The binder, a nanobody, covered a mostly helical surface of a Mycolicibacterium SprT-like domain-containing protein, where hydrophobic side chains lay among acidic ones. Its structures and every shift in binding came from computation, not experiment.

Target sequence: MDPIEFAPFAQELIDEFLPGRGWRFRYDVEPERGGCCRYRDRTITMSRWLVTMWTDEAILDLLLHEIAHAIGREQHLVPPGSAAHGIEWRLLARSIGSRGQRWHYYPGLSDRWPGSEYRW

Starting binder: QVQLQESGGGLVQAGGSLRLSCAASGTIFSIKRSGWYRQAPGKERELVASITSSGFKIYADSVKGRFTISRDNAKNTVYLQMNSLKPEDTAVYYCAVAIRIGEDGLFFPFYWGQGTQVTVSS

Folding the sequences together gives this model.
């Protein structure tokens, strides 16, 4: 998908799940990390290169993956001390339409390293 | 209490068309992002199409140009128009609707339909 078209869609989706909380979508230029959920400044980032390289469904899955982290934090649905991609997160992610997988193997920047993780 | 009723599935020949409907009923303040997913035997459930509250649409690459998602907010209903159907489209199709029950709340999980079978014969 065109990065210019995806950014407003991503922000609309964030606003649907996290209304009035100040969460923002931004691109980053990370060559290895697909996406990140930063709690401190309430920012979800995705590699702008992946938006041009991956399928629309893979990009949506990654965005929902990061949104699930934000929801888990805002609604206290992931207990303190739990693994970031543990069962509580996975059930939440699946409930909003993500596959709920810990890492994504997709063609592109990380296709040489099976099992690459996306950090938050 | 929220219920989703899917309809419009069935048996169709390759090249044919079907229109799936998913009507949400019960205590509903508003409907948010909605989508259609499908699951073939022995495979994981996969996204087919998604639509936002404002009408922004995303499709799986395998259905682009053949399927159209739409919604009718007045009827709390989501549609999937499926044209040029292929045998590989055979699956159980599930609607998923993020539903706001009350005026407050920050989290709108998907409510899932029970599924409707679509079978495309050659």
């Amino acid at each position: 998908m065109d990065p210019i078209e995806f950014a407003p869609f991503a922000q609309e989706l964030i606003d649907e799940f996290l209304p009035g909380r100040g969460w923002r979508f931004r691109y980053d230029v990370e060559p290895e990390r697909g996406g990140c959920c930063r709690y401190r400044d309430r920012t979800i980032t995705m590699s702008r290169w992946l938006v041009t390289m991956w399928t629309d469904e893979a990009i949506l899955d990654l965005l929902l993956h990061e949104i699930a982290h934000a929801i888990g934090r805002e609604q206290h649905l992931v207990p303190p001390g739990s693994a970031a991609h543990g069962i509580e997160w996975r059930l939440l992610a699946r409930s909003i339409g993500s596959r709920g997988q810990r890492w994504h193997y997709y063609p592109g920047l990380s296709d040489r390293w099976p099992g690459s993780e996306y950090r938050w | 209490q929220v219920q989703l009723q899917e309809s419009g599935g069935g048996l169709v020949q390759a090249g044919g068309s079907l229109r799936l409907s998913c009507a949400a009923s019960g205590t509903i303040f508003s409907i948010k992002r909605s989508g259609w997913y499908r699951q073939a035997p022995g495979k994981e459930r996969e996204l087919v199409a998604s639509i936002t509250s404002s009408g922004f649409k995303i499709y799986a690459d395998s259905v682009k140009g053949r399927f159209t998602i739409s919604r009718d907010n007045a009827k709390n209903t989501v549609y999937l128009q499926m044209n040029s159907l292929k045998p590989e489209d055979t699956a159980v199709y599930y609607c998923a609707v993020a539903i706001r029950i009350g005026e407050d709340g920050l989290f709108f999980p998907f409510y899932w339909g029970q599924g409707t079978q679509v079978t495309v014969s050659s």

Numbering runs sequentially along each chain, not by an antibody scheme. Substitutions were always in the binder, and each variant was compared with the parent sequence, the best design up to then.

## Variant 1

The first substitution was F to E at position 110, in CDR3. F110 had packed against the target's S95, I96 and G97, with a backbone hydrogen bond to S95. Adding it was predicted to make binding far weaker. No reliable pose emerged, probably because a carboxylate suited this largely nonpolar patch poorly.

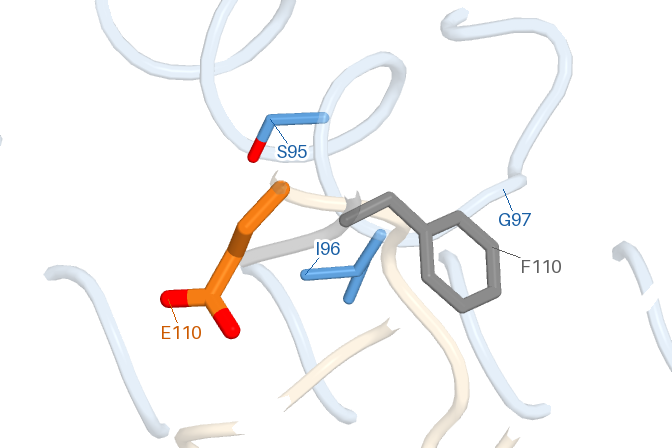
F to E at position 110 near the target's S95, I96 and G97, with the old side chain gray, the new orange and target residues blue. Only one of the repeated predictions is pictured each time, with dashes for its possible hydrogen bonds; the text counts only contacts that most of the models share.

## Variant 2

F to S at position 56 came with L to W at position 106. F56 had rested on the target's F9, and L106 on its R21 and Q75. Predicted binding was diminished. The binder could not be placed with confidence, and neither substitution could be blamed alone.

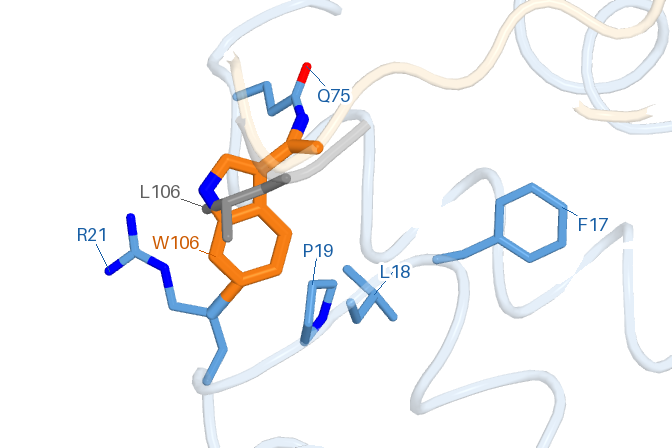
L to W at position 106 near the target's R21 and Q75.

## Variant 3

S to Y at position 54 replaced a CDR2 serine that hydrogen-bonded to the target's E12 through backbone and side chain. With tyrosine included, the binder was expected to underperform the parent sequence. Its pose was uncertain; the ring may have been too large to preserve those bonds.

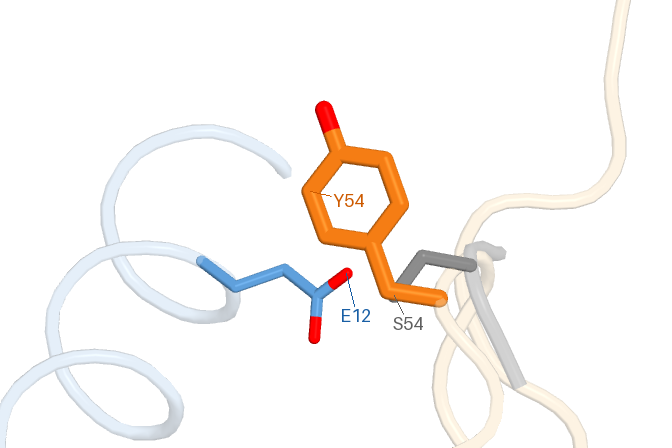
S to Y at position 54 beside the target's E12.

## Variant 4

L to D at position 106 was paired with P to G at position 109. L106 had contacted the target's R21 and Q75, while P109 grazed its S95 and I96. Adding the pair was predicted to tighten binding, and this became the parent sequence.

D106 only brushed Q75, but G109 formed a backbone hydrogen bond with S95. Glycine has the amide hydrogen and flexibility that proline lacks, which may have helped, though neither substitution was tested alone. The pose shifted, giving the binder's K32 and R45 salt bridges to the target's E16 and E57 while some hydrogen bonds elsewhere were lost.

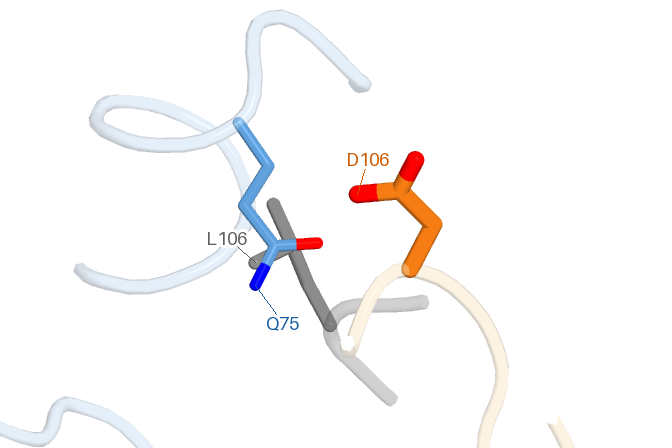
L to D at position 106 beside the target's Q75.

## Variant 5

S to Y at position 54 was examined on the new parent sequence, where S54 still hydrogen-bonded to the target's E12. Modelled binding was greatly diminished. Again no dependable pose appeared, suggesting that this site needed a small hydrogen-bond donor.

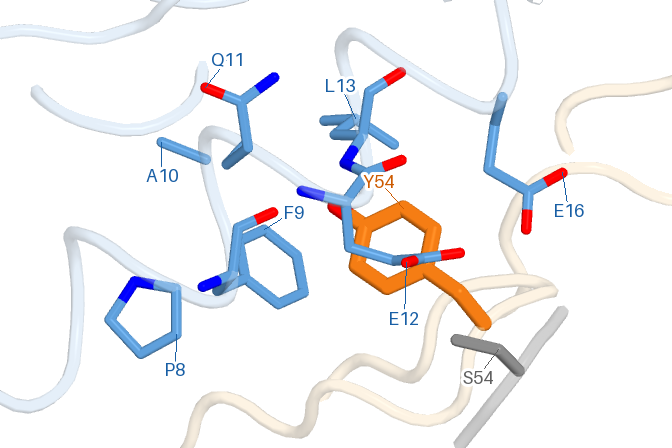
S to Y at position 54 near the target's F9, E12 and E16.

## Variant 6

S to H at position 54 accompanied F to W at position 56. S54 had bonded to the target's E12, and F56 had covered its P8, F9 and E12. With both included, the binder was expected to fall far short of the parent sequence. Its placement was unresolved, perhaps because larger rings crowded CDR2 against the target helix.

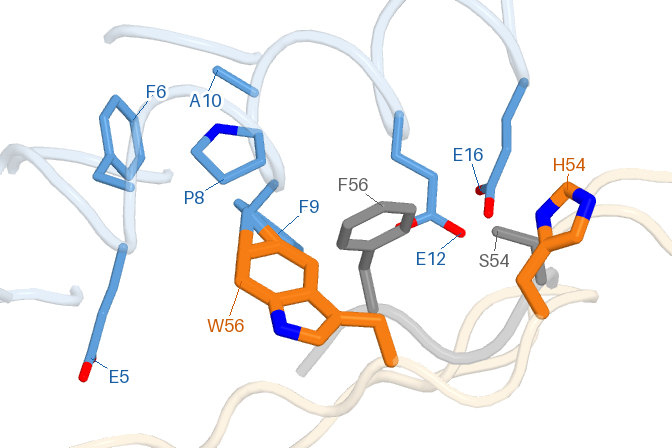
S to H at position 54 and F to W at position 56 near the target's P8, F9 and E12.

## Variant 7

S to K at position 53 came with F to N at position 108. S53 had hydrogen-bonded to the target's E16, and F108 had nestled among its F17, I71, S95 and I96. Adding these was predicted to weaken binding. The pose moved, K53 only skimmed E12, and N108 made no lasting contact. Losing either the hydrogen bonds or the aromatic packing could have been responsible.

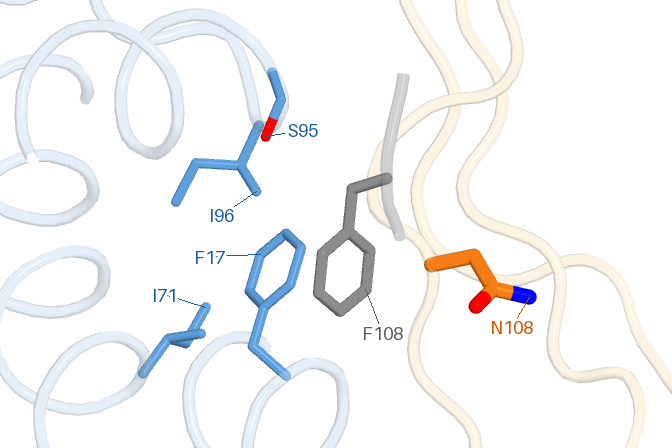
F to N at position 108 among the target's F17, I71, S95 and I96.

## Variant 8

F to L at position 110 exchanged the ring lying on the target's S95, I96 and G97. Computed binding dropped sharply. No trustworthy pose was found. Since leucine is also hydrophobic, the site seemed to need an aromatic ring's size or flatness.

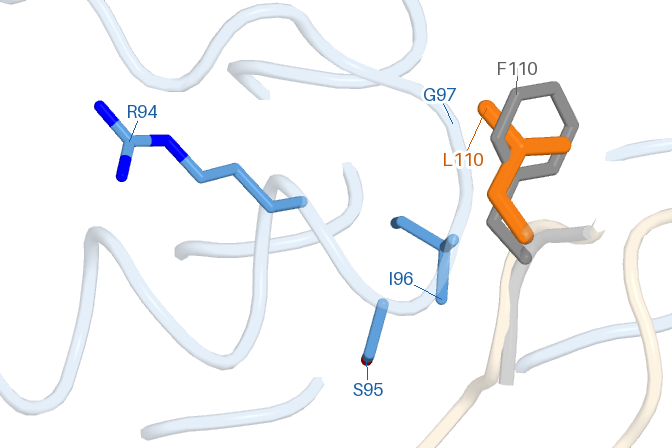
F to L at position 110 near the target's S95, I96 and G97.

## Variant 9

T to V at position 52 altered a residue packed against the target's F9 and E12. With valine included, the binder was expected to outbind the parent sequence, and the substitution was kept. V52 packed on F9 and L13. The threonine's hydrogen bond to E12 had disappeared in variant 4, so replacing its hydroxyl with a methyl probably improved hydrophobic contact at little cost.

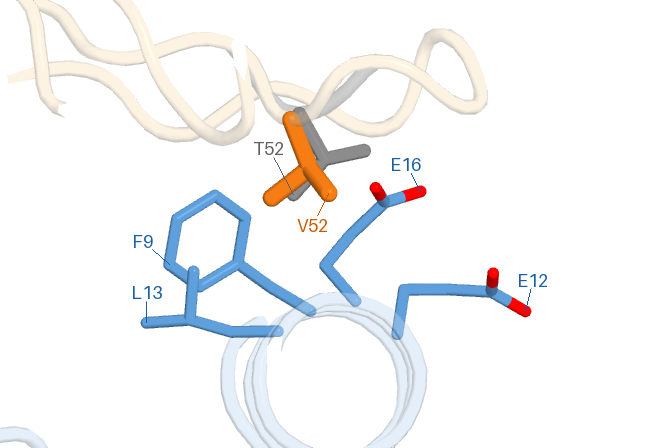
T to V at position 52 near the target's F9, E12 and L13.

## Variant 10

K to F at position 32 was combined with K to Q at position 57. K32 had packed on the target's E16 and F17 and hydrogen-bonded to the E16 backbone; K57 had grazed its F9. Adding both was predicted to make binding much weaker.

In a shifted pose, F32 kept the packing without the hydrogen bond, and Q57 had no persistent partner. Removing positive charges near an acidic surface may have hurt, but the substitutions were not separated.

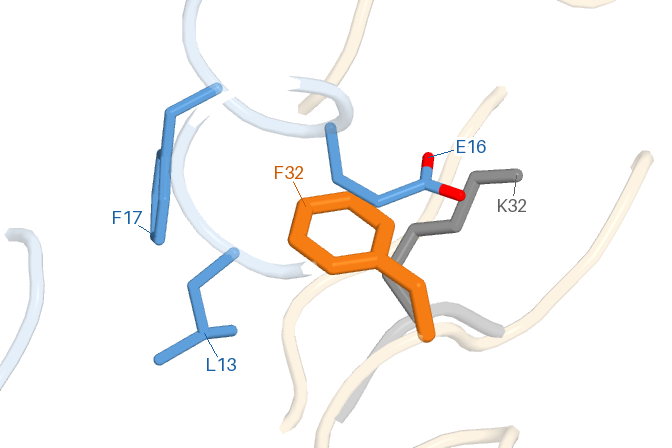
K to F at position 32 near the target's L13, E16 and F17.

## Variant 11

V to H at position 52 changed the valine resting on the target's F9 and L13. Predicted binding was severely diminished. The complex could not be modelled confidently. Histidine was probably too bulky and polar for a site that accommodated threonine and favored valine.

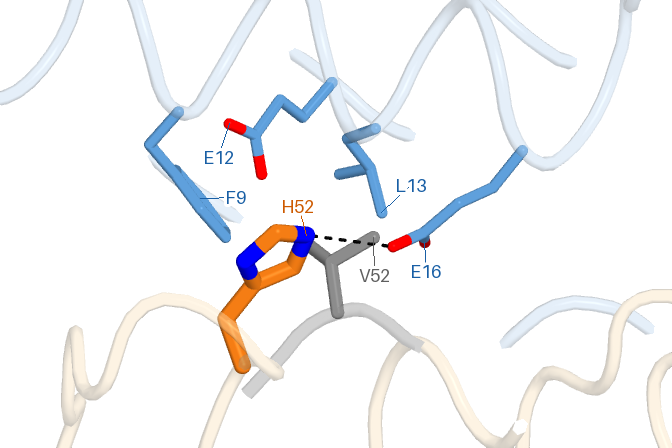
V to H at position 52 near the target's F9 and L13.

## Variant 12

F to L at position 108 replaced the ring contacting the target's F17, I71, S95 and I96. With leucine there, the binder was expected to trail the parent sequence. L108 retained only F17, and the binder's G109 lost its backbone bond to S95. The larger ring apparently both filled the site and steadied the loop.

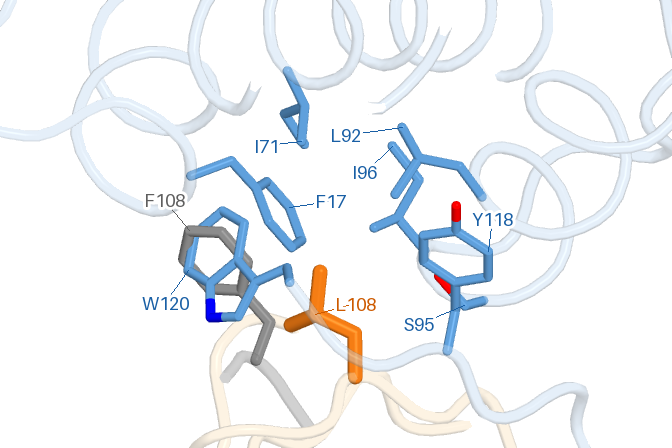
F to L at position 108 among the target's F17, I71, S95 and I96.

## Variant 13

F to S at position 56, this time alone, removed the ring from the target's P8, F9 and E12. Adding it was predicted to strengthen binding, and it was carried forward.

S56 still touched F9 and hydrogen-bonded to E12 through backbone and side chain, while the binder's I58 gained packing on the target's M1 and F6. A small donor seemed to suit the glutamate better. The loss in variant 2 may therefore have reflected its tryptophan or its different parent sequence.

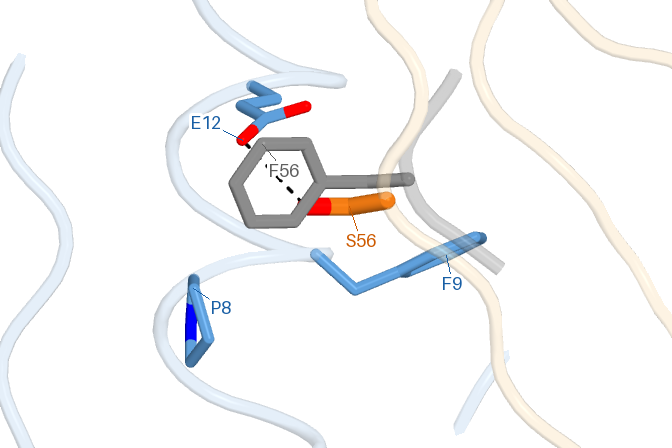
F to S at position 56 near the target's P8, F9 and E12.

## Variant 14

R to L at position 33 came with F to Y at position 110. R33 had lain against the target's L13 and L60; F110 had packed on its I96 and G97 and bonded to the S95 backbone. Modelled binding was enhanced, making this the parent sequence.

L33 reached F9, L13, L60 and L64, a hydrophobic cluster that plausibly preferred leucine to a charged side chain. Y110 kept the ring's contacts and the backbone bond, and also packed on S95. The binder's A98 gained contact with I96. Neither substitution could be credited alone.

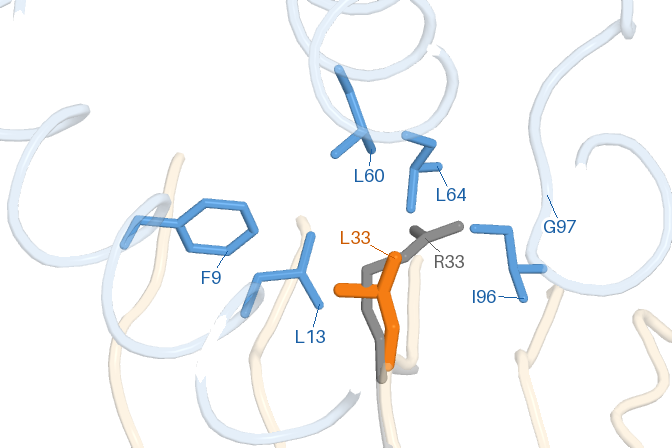
R to L at position 33 among the target's F9, L13, L60 and L64.

## Variant 15

S to Y at position 50 was paired with A to M at position 98. S50 had touched the target's F9, and A98 its I96. With these included, the binder was expected to underperform the parent sequence badly. No convincing pose remained; either enlargement may have overfilled a close-fitting site.

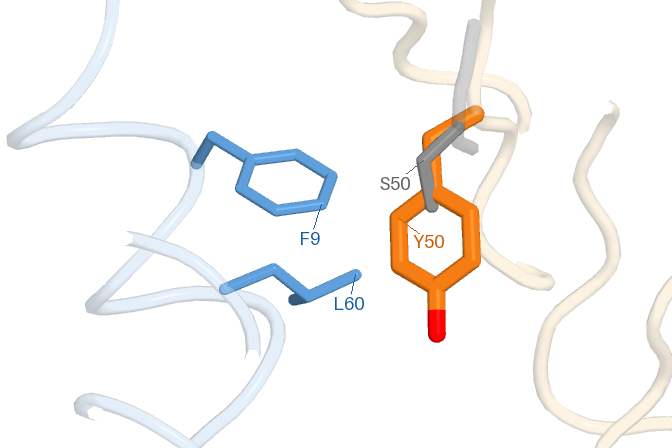
S to Y at position 50 near the target's F9 and L60.

## Variant 16

A to F at position 98 accompanied Y to F at position 110. A98 had packed on the target's I96, and Y110 along its S95 to G97. Adding them was predicted to weaken binding greatly. The pose was unreliable. Because earlier parent sequences had carried F110, bulk at position 98 was the likelier cause, though it was not isolated.

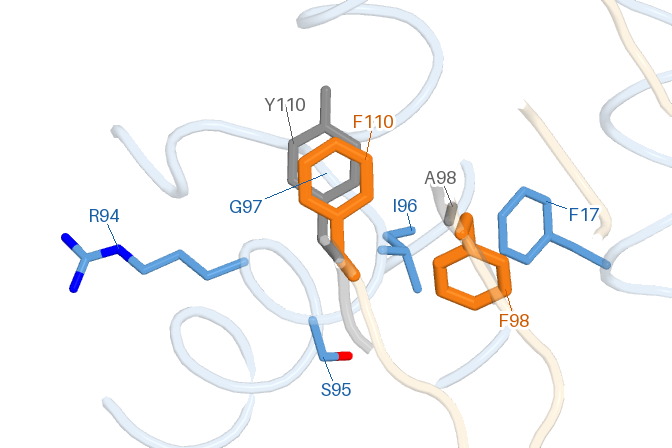
A to F at position 98 and Y to F at position 110 near the target's S95, I96 and G97.

## What the target favored

Variant 14 was the best design, predicted to bind far better than the starting binder, with a confidently modelled interface. It carried the substitutions from variants 4, 9, 13 and 14.

Final binder: QVQLQESGGGLVQAGGSLRLSCAASGTIFSIKLSGWYRQAPGKERELVASIVSSGSKIYADSVKGRFTISRDNAKNTVYLQMNSLKPEDTAVYYCAVAIRIGEDGDFFGYYWGQGTQVTVSS

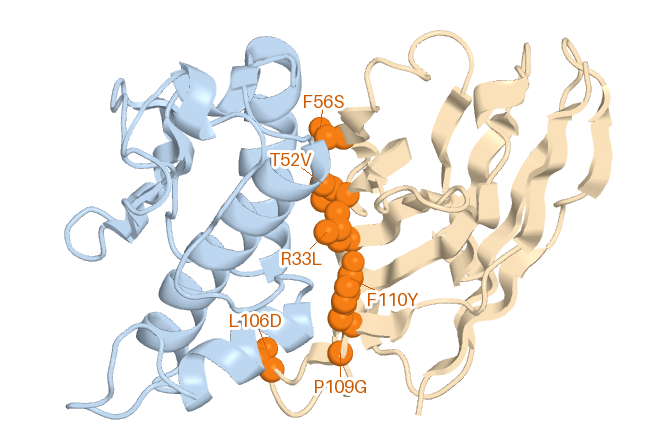
The final complex, with the target pale blue, the binder pale orange and side chains that differ from the start as orange spheres.

The predictions favored compact hydrophobic side chains at binder positions 33 and 52, against the target's F9 and L13, and serines at 53, 54 and 56 to hydrogen-bond with its E12 and E16. In CDR3 they favored aromatic rings at 108 and 110 around the target's I96, with glycine at 109 bonding to the S95 backbone. The binder's K32, R45 and K64 supplied salt bridges to the target's E16, E57 and E5.

The predictions argued against bulky rings at binder positions 52 and 54, against nonaromatic replacements at 108 and 110 and, less certainly because those substitutions came in pairs, against enlarging 50 or 98 or removing the lysine at 32.